Student: The target is an M20/M25/M40 family metallo-hydrolase from Lactobacillaceae.

Target sequence: MTIDDYVRENQQQFINLLANFVSQKSLSQTGEGIQTTVKFLKELLEQFIHAKVEIIETAGNPIIIATLSPEKDNEYLFYGHYDVQLPGKLAEWKVKPFKLTQRDGRLYGRGTGDNKGQLVAQICGFYVYQQLYGELPFTARILIEGEGRLEVRTSFKQFVP

Starting minibinder: MTEEEKPVILFLKILNKYVELLKNIVKNFEKGKPFEVSDDITIKVKDGITIIQGGDFYVMKLR

Predicted starting complex, target first:
């Protein structure tokens, strides 16, 4: 079974996970929904891809560190953020911003393009790899922050000597 | 933008590309050389640390 075949045959499962994530109000500017979102992601990472999850409290929003295959010689850091921007004027939205809507082959919702879509795609990618190929031959450290407007390089500097 | 739109096909393509990235990391690790770069993925080396950066992905080798 190819990657493309597996993803296509299971696409609704992955779209449903994105829908669950988009429904989380993870507003970095107000703090609304941050703690609920962190709990959602921790449970997803633990149950779906069997990661060991660590929550790091900061002066800002929490950082999630998820680890896969911890015993490997090589280790890679993968980045994402769970926070989204304020949706602006609700009356201008064609659909509800925190309810993923699939219409005419398109996905609508706050964060589908930055960064919930990418983050779910990454988490699902680890899952698809595990299903098709088994355990990663490297340690994956997945860093997910709640300050997505901040420069990504600042988050990486915490892990570079 | 007051709303975000993404084609369903784009989300699934990003997923596919990410799984291919994971496979390519495995190959590159076993070859002991920096990565093959796809259209959406770039490998950088800074201060002995390998950083893998794609269009929608940001990856760094820690050790």
């Amino acid at each position: 079974m190819t990657i493309d075949d597996y993803v296509r045959e299971n696409q609704q499962q992955f779209i449903n996970l994105l829908a669950n994530f988009v429904s989380q109000k993870s507003l970095s500017q107000t703090g609304e929904g941050i703690q609920t979102t962190v709990k959602f992601l921790k449970e997803l990472l633990e149950q779906f891809i069997h990661a060991k999850v660590e929550i790091i409290e900061t002066a800002g929003n929490p950082i999630i560190i998820a680890t896969l295959s911890p015993e490997k010689d090589n280790e890679y850091l993968f980045y994402g953020h769970y926070d989204v921007q304020l949706p602006g004027k609700l009356a201008e939205w064609k659909v509800k911003p925190f309810k993923l809507t699939q219409r005419d082959g398109r996905l609508y919702g706050r964060g589908t393009g930055d960064n919930k879509g990418q983050l779910v795609a990454q988490i699902c990618g680890f899952y698809v790899y595990q299903q098709l190929y088994g355990e990663l031959p490297f340690t994956a450290r997945i860093l997910i922050e709640g300050e997505g407007r901040l420069e990504v390089r600042t988050s990486f500097k915490q892990f570079v000597p | 933008m007051t709303e975000e739109e993404k084609p369903v096909i784009l989300f699934l393509k990003i997923l596919n590309k990410y799984v291919e990235l994971l496979k390519n990391i495995v190959k590159n690790f076993e070859k002991g050389k920096p990565f093959e770069v796809s259209d959406d993925i770039t490998i950088k080396v800074k201060d002995g640390i390998t950083i893998i950066q794609g269009g929608d992905f940001y990856v760094m080798k820690l050790r």

Tutor: All structures and binding outcomes here are computed predictions, not laboratory measurements.

Student: What does F11L/I25V do to the binder?

Tutor: Binder F11 sits among target F14, I15, L18, L107, V120 and A121, while I25, in the same helix, touches target Y76 and F138. Predicted affinity falls. Leucine reaches only I15 and L18, whereas valine keeps both partners. Either mutation could be responsible.

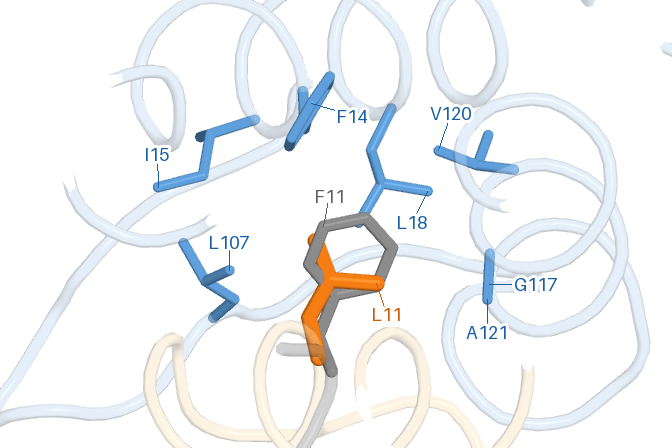
F11L, with the old side chain gray, the new one orange, and target residues including F14, I15 and L18 blue. Here and below, any dashes link polar atoms that lie close in one sampled model; the text goes by what most predictions agree on, which may be fewer bonds.

Student: And V26I/K61L?

Tutor: V26 rests against target P137 and F138; K61 hydrogen-bonds to target N74 and touches Y76. This design comes out behind in the prediction. The model cannot place it reliably, so contacts offer no explanation.

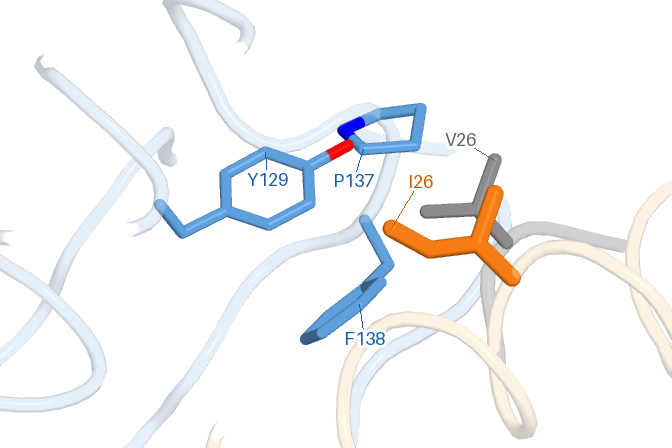
V26I beside target Y129, P137 and F138.

Student: What about F11N/V59I?

Tutor: F11 occupies its hydrophobic pocket, and V59, on the binder's last strand, meets target Y76 and F78. Predicted affinity holds steady. Asparagine merely grazes target Q11, and isoleucine keeps F78. The contacts don't explain why vacating the pocket is tolerated.

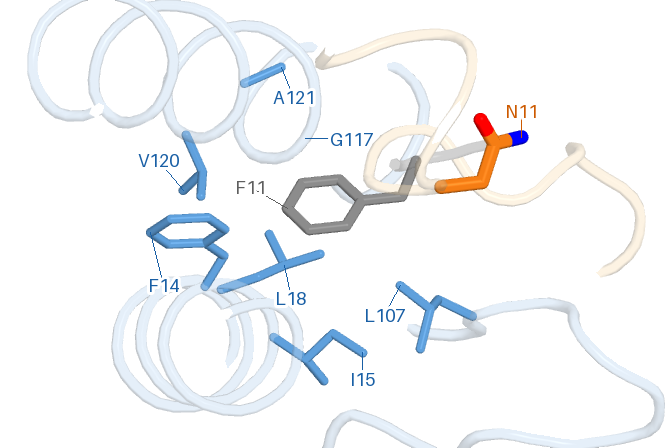
F11N with target F14, L18 and V120.

Student: How does L12K/V19L/V26D fare?

Tutor: Along the helix, L12 touches target V7 and Q11, V19 meets I3, G125 and V128, and V26 meets P137 and F138. The design is less likely to bind, by the model. Lysine keeps V7, leucine adds target Y129, and aspartate switches to hydrogen bonds with target N74 and Y76, perhaps a poor trade for nonpolar packing.

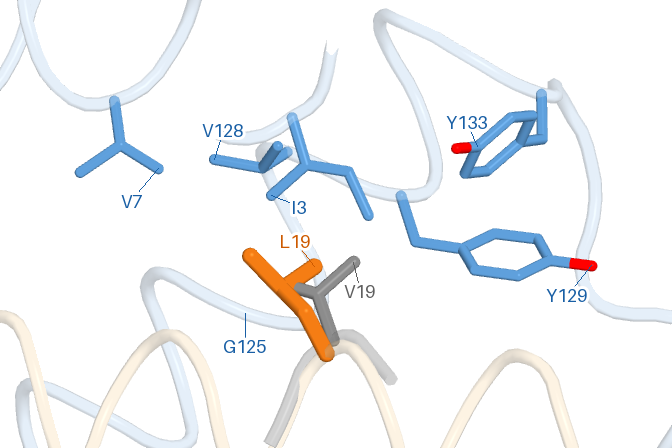
V19L near target I3, V128 and Y129.

Student: And E3Y/L62K?

Tutor: E3 lies against target W93 and K94; L62 pairs backbones with target E75 and touches L77. The prediction is essentially unchanged, so the start remains the reference. Tyrosine meets target W93 and Y108, while lysine finds no stable partner. New backbone bonds from binder T50 and I52 to target L77 may compensate.

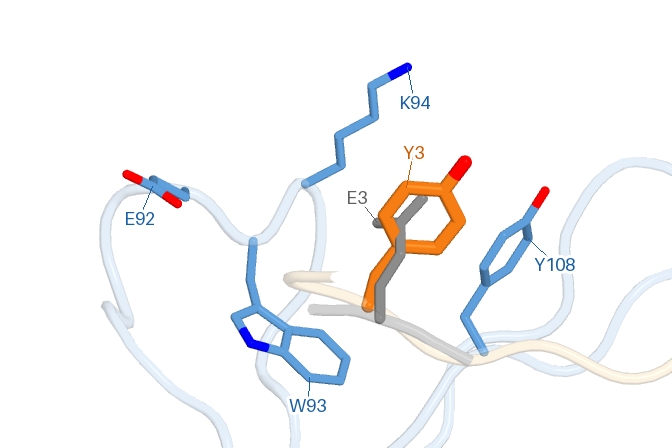
E3Y beside target W93, K94 and Y108.

Student: What happens with I14Q/Y18F?

Tutor: In the helix, I14 touches target A121, and Y18 lies among F78, Q122, G125 and F126. Predicted affinity rises, making this the reference. Glutamine only brushes target Q118 and A121; phenylalanine keeps all of tyrosine's partners. Removing a hydroxyl from largely nonpolar surroundings may help, though neither mutation is tested alone.

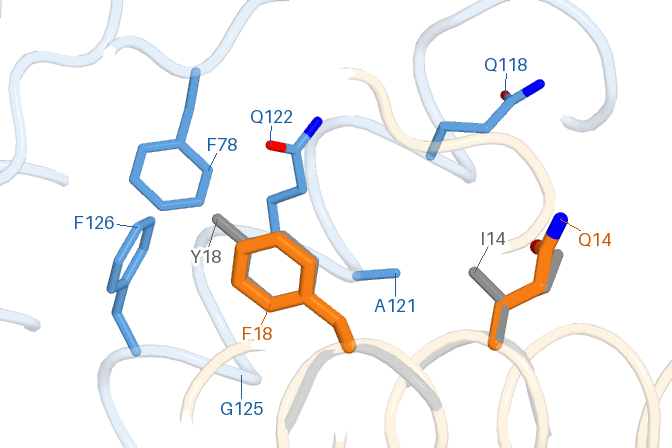
Y18F and I14Q with target F78, Q118, A121 and F126.

Student: What about F11M/F18L/R63N?

Tutor: F11 and F18 fill their pockets, while R63 forms a salt bridge with target E75 and bonds to the K72 and D73 backbones. Predicted affinity falls sharply. Methionine and leucine keep the same neighbours, possibly fitting less snugly. Asparagine still hydrogen-bonds to E75, but loses the charge pairing and the bonds to K72 and D73, which may also hurt.

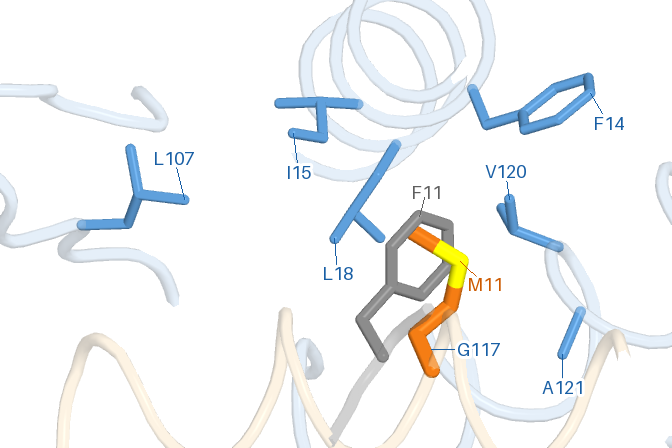
F11M among target F14, I15, L18 and V120.

Student: And P7N/V8S/L12K?

Tutor: In the binder's opening loop, P7 touches target R106, and V8 meets Q102, G105 and L107. L12 lies against target V7 and Q11. This comes out ahead in the prediction and becomes the reference. Asparagine hydrogen-bonds along target G109 to T112, serine bonds to R106 and T112, and lysine pairs with target D4, despite nearby R8. The polar loop plausibly suits the target's available backbone groups.

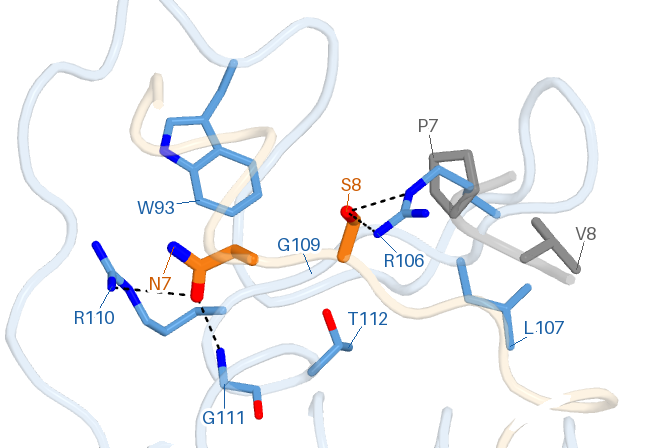
P7N and V8S near target R106, R110 and T112, with the old binder laid onto the new pose.

Student: What does I9M/F11P/Y58F do?

Tutor: I9 pairs backbones with target L107, F11 occupies its pocket, and Y58 touches target F156 and V160. The design is far less likely to bind, by the model, and docks differently. Methionine grazes target Y108, proline has no lasting contact, and phenylalanine pairs with target Y79. Proline's constrained backbone may disturb the junction of loop and helix.

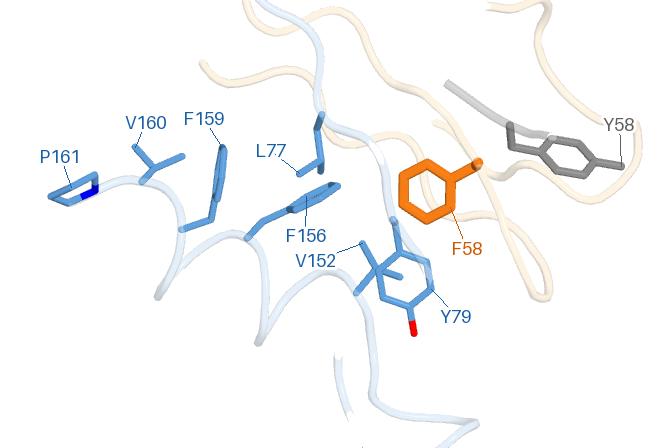
Y58F with target Y79, F156 and V160.

Student: How about V19L/I51Y?

Tutor: V19 touches target I3, G125 and V128; I51, on the middle strand, touches target F159. Predicted affinity rises, and both mutations join the reference. Leucine keeps the same partners, while tyrosine spans target F156 and F159. Broader aromatic packing could explain the gain, though leucine may contribute.

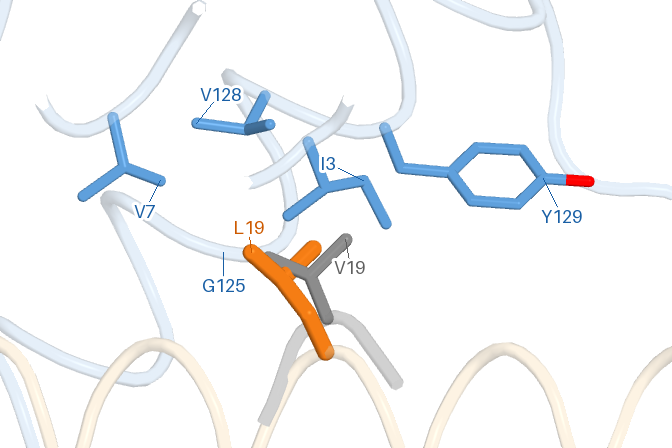
V19L beside target I3, G125 and V128.

Student: And E4M/Q14L/F57S?

Tutor: E4 forms a salt bridge with target R103 and bonds to the K94 backbone. Q14 brushes target Q118 and A121, which binder F57 covers along with target Q122. The design comes out far behind in the prediction. Methionine loses both polar links, leucine packs more fully, and serine bonds to target Y79 and N115. Losing the ring or the salt bridge may outweigh those gains.

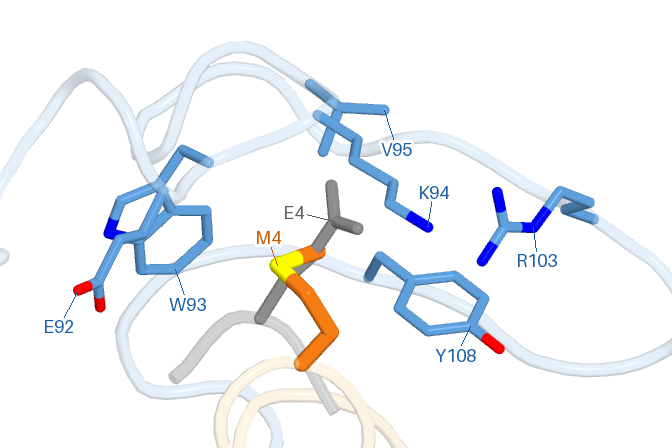
E4M near target W93, R103 and Y108.

Student: What about K23E/V26D?

Tutor: K23 touches target I3 and Y133; V26 nestles against Y129, P137 and F138. Predicted affinity drops. Glutamate hydrogen-bonds to Y133, and aspartate again turns to target N74 and Y76, suggesting a cost for leaving the hydrophobic patch.

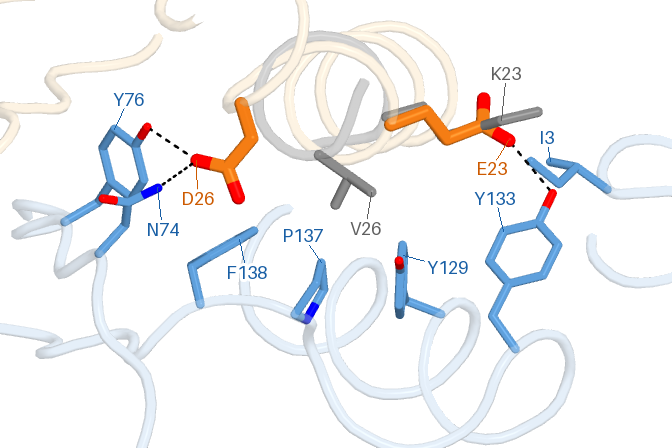
V26D and K23E with target N74, Y76, Y133 and F138.

Student: And K23E/K31P?

Tutor: K23 has those same partners, and binder K31 has no regular target contact. This design finishes level in the prediction and is not kept. Glutamate touches target I3 and bonds to Y133. Its tolerance here points to V26D as the previous design's likely liability.

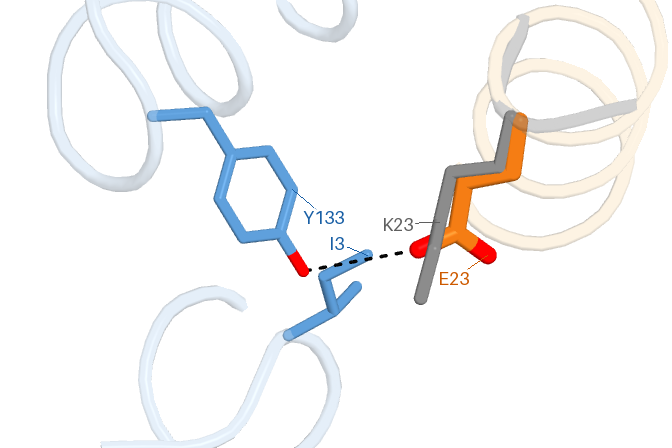
K23E beside target I3 and Y133.

Student: What happens with N7P/S8V/F18V?

Tutor: N7 and S8 bond to the target around T112, and F18 reaches target F78 and F126. Binding becomes less likely, by the model. Proline disengages, V8 touches target L107, and V18 reaches only target A121 and Q122. Lost hydrogen bonds and an underfilled pocket are both plausible causes.

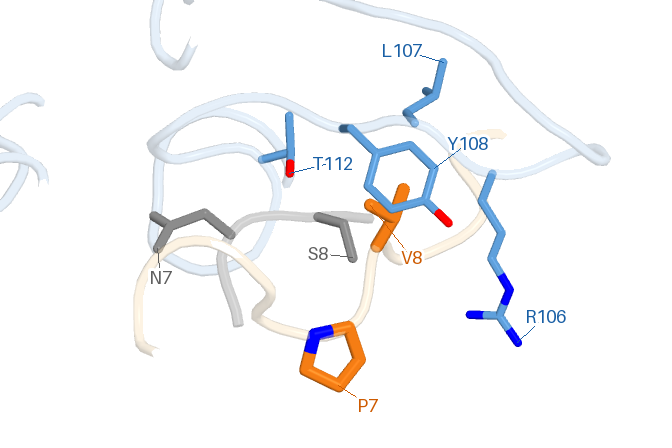
N7P and S8V near target R106, L107 and T112, with the old binder laid onto the new pose.

Student: How does L15A/V26D do?

Tutor: L15 sits against target V7, F14 and C124, and V26 against its hydrophobic patch. Predicted affinity falls steeply. Alanine scarcely reaches target V7 and A121; aspartate again bonds to N74 and Y76. The loss exceeds those of the other V26D designs, suggesting that leucine's bulk matters.

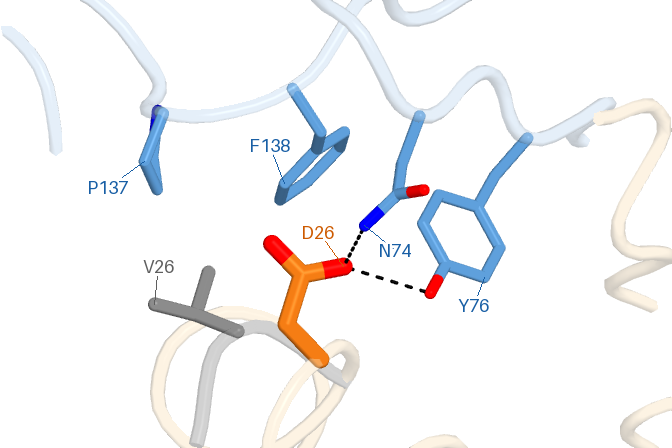
V26D near target N74, Y76 and F138, with the old binder laid onto the new pose.

Student: And E3D/F57P?

Tutor: E3 bonds to target E92 and pairs with R110; F57 covers target Q118, A121 and Q122. The design lands far behind in the prediction. Neither replacement holds a contact, and the binder shifts. Proline removes the ring and may distort the strand, while aspartate may be too short for the salt bridge.

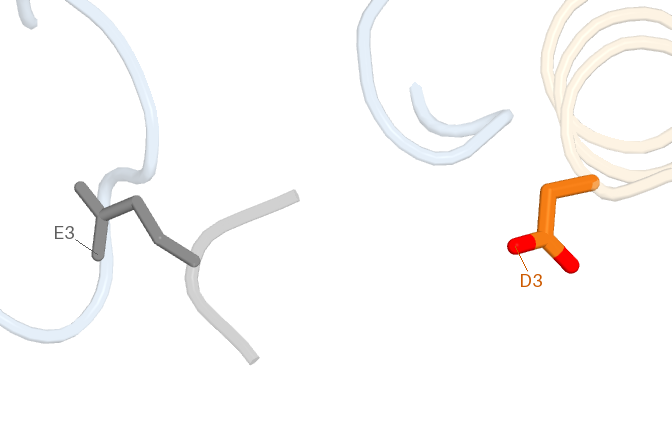
E3D, with the old binder laid onto the new pose and no target residue near enough to draw.

Student: What about N7L/L22N?

Tutor: N7 bonds along target G109 to T112, and L22 leans on target F78 and F126. This is much less likely to bind, by the model. Leucine moves to target I15, Q102 and L107, and asparagine only skims the two rings. Each site seems to receive unsuitable chemistry: nonpolar for hydrogen bonding, polar for hydrophobic packing.

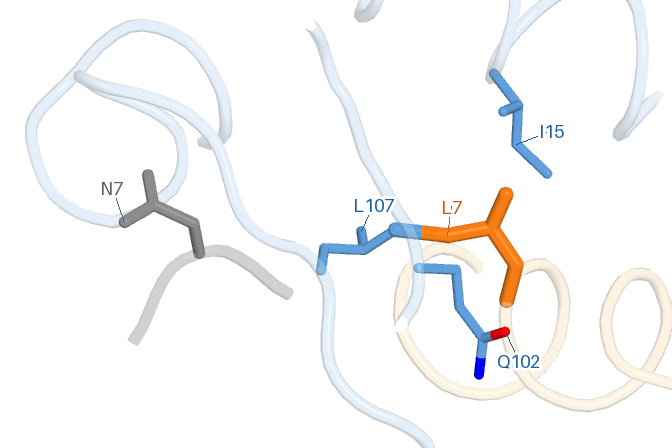
N7L near target I15, Q102 and L107, with the old binder laid onto the new pose.

Student: And E4F/I52F?

Tutor: E4 links to target R103 and K94, while I52 grazes target Y76. Predicted affinity declines. F4 lies against target K94, V95 and Y108, and F52 against Y76. The added rings may not repay the loss of glutamate's polar links.

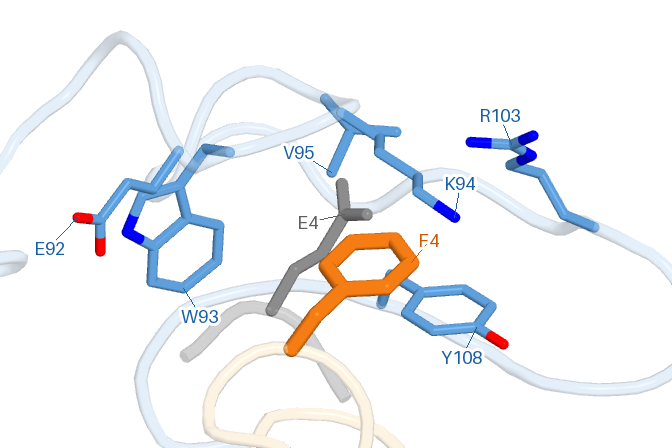
E4F with target K94, V95, R103 and Y108.

Student: What does N7D/F18M do?

Tutor: N7 holds the target loop around R110, and F18 meets target F78, Q122, G125 and F126. Predicted affinity stays about the same, and the reference stands. Aspartate preserves the backbone bonding and adds a salt bridge to R110; methionine keeps every partner but G125. Both appear to do their predecessors' jobs.

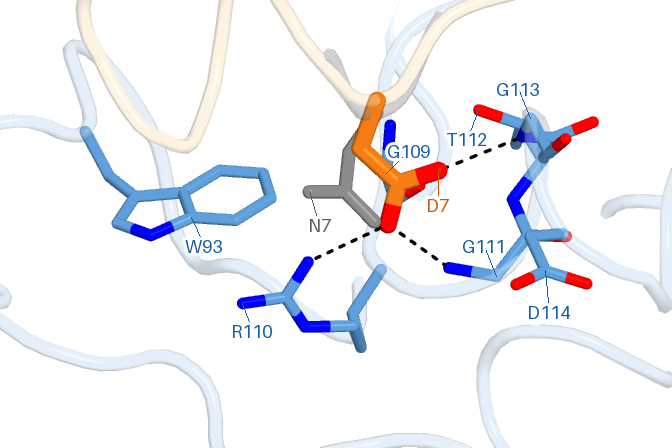
N7D beside target G109, R110, G111 and T112.

Student: Which design is best overall?

Tutor: The one carrying P7N/V8S/L12K/I14Q/Y18F/V19L/I51Y. It comes out far ahead of the start in the prediction, with a confidently modelled interface.

Its sequence: MTEEEKNSILFKKQLNKFLELLKNIVKNFEKGKPFEVSDDITIKVKDGITYIQGGDFYVMKLR

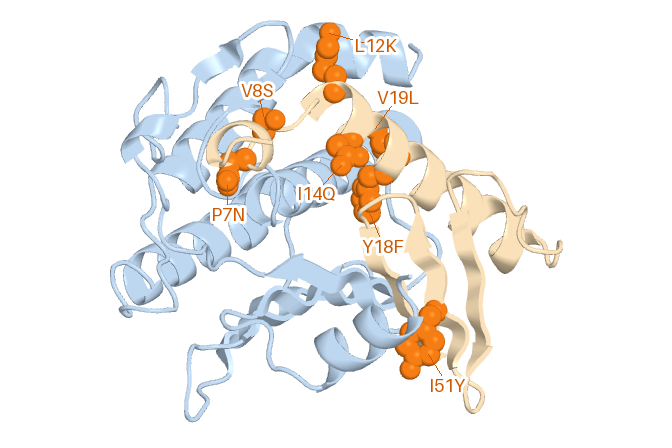
The final complex, target pale blue and binder pale orange, with side chains that differ from the start as orange spheres.

Student: So what does this target want from a binder?

Tutor: The predictions favor a polar loop, a hydrophobic helix face and a paired strand, although grouped mutations leave individual roles uncertain. In the loop, that means asparagine or aspartate at 7 for the target backbone around R110, serine at 8, and glutamates at 3 and 4 facing target arginines.

On the helix, they favor leucines at 15, 19 and 22, valine at 26, and phenylalanine or methionine at 18 reaching target F78 and F126. Binder F11 fills a pocket, but one design does as well without it. On the strands, they favor aromatics at 51 and 57, arginine at 63, and backbone pairing from 58, 60 and 62 to target Y79, L77 and E75.

They argue against proline at 11 or 57, alanine at 15, asparagine at 22, aspartate at 26, and nonpolar residues at 4 or 7.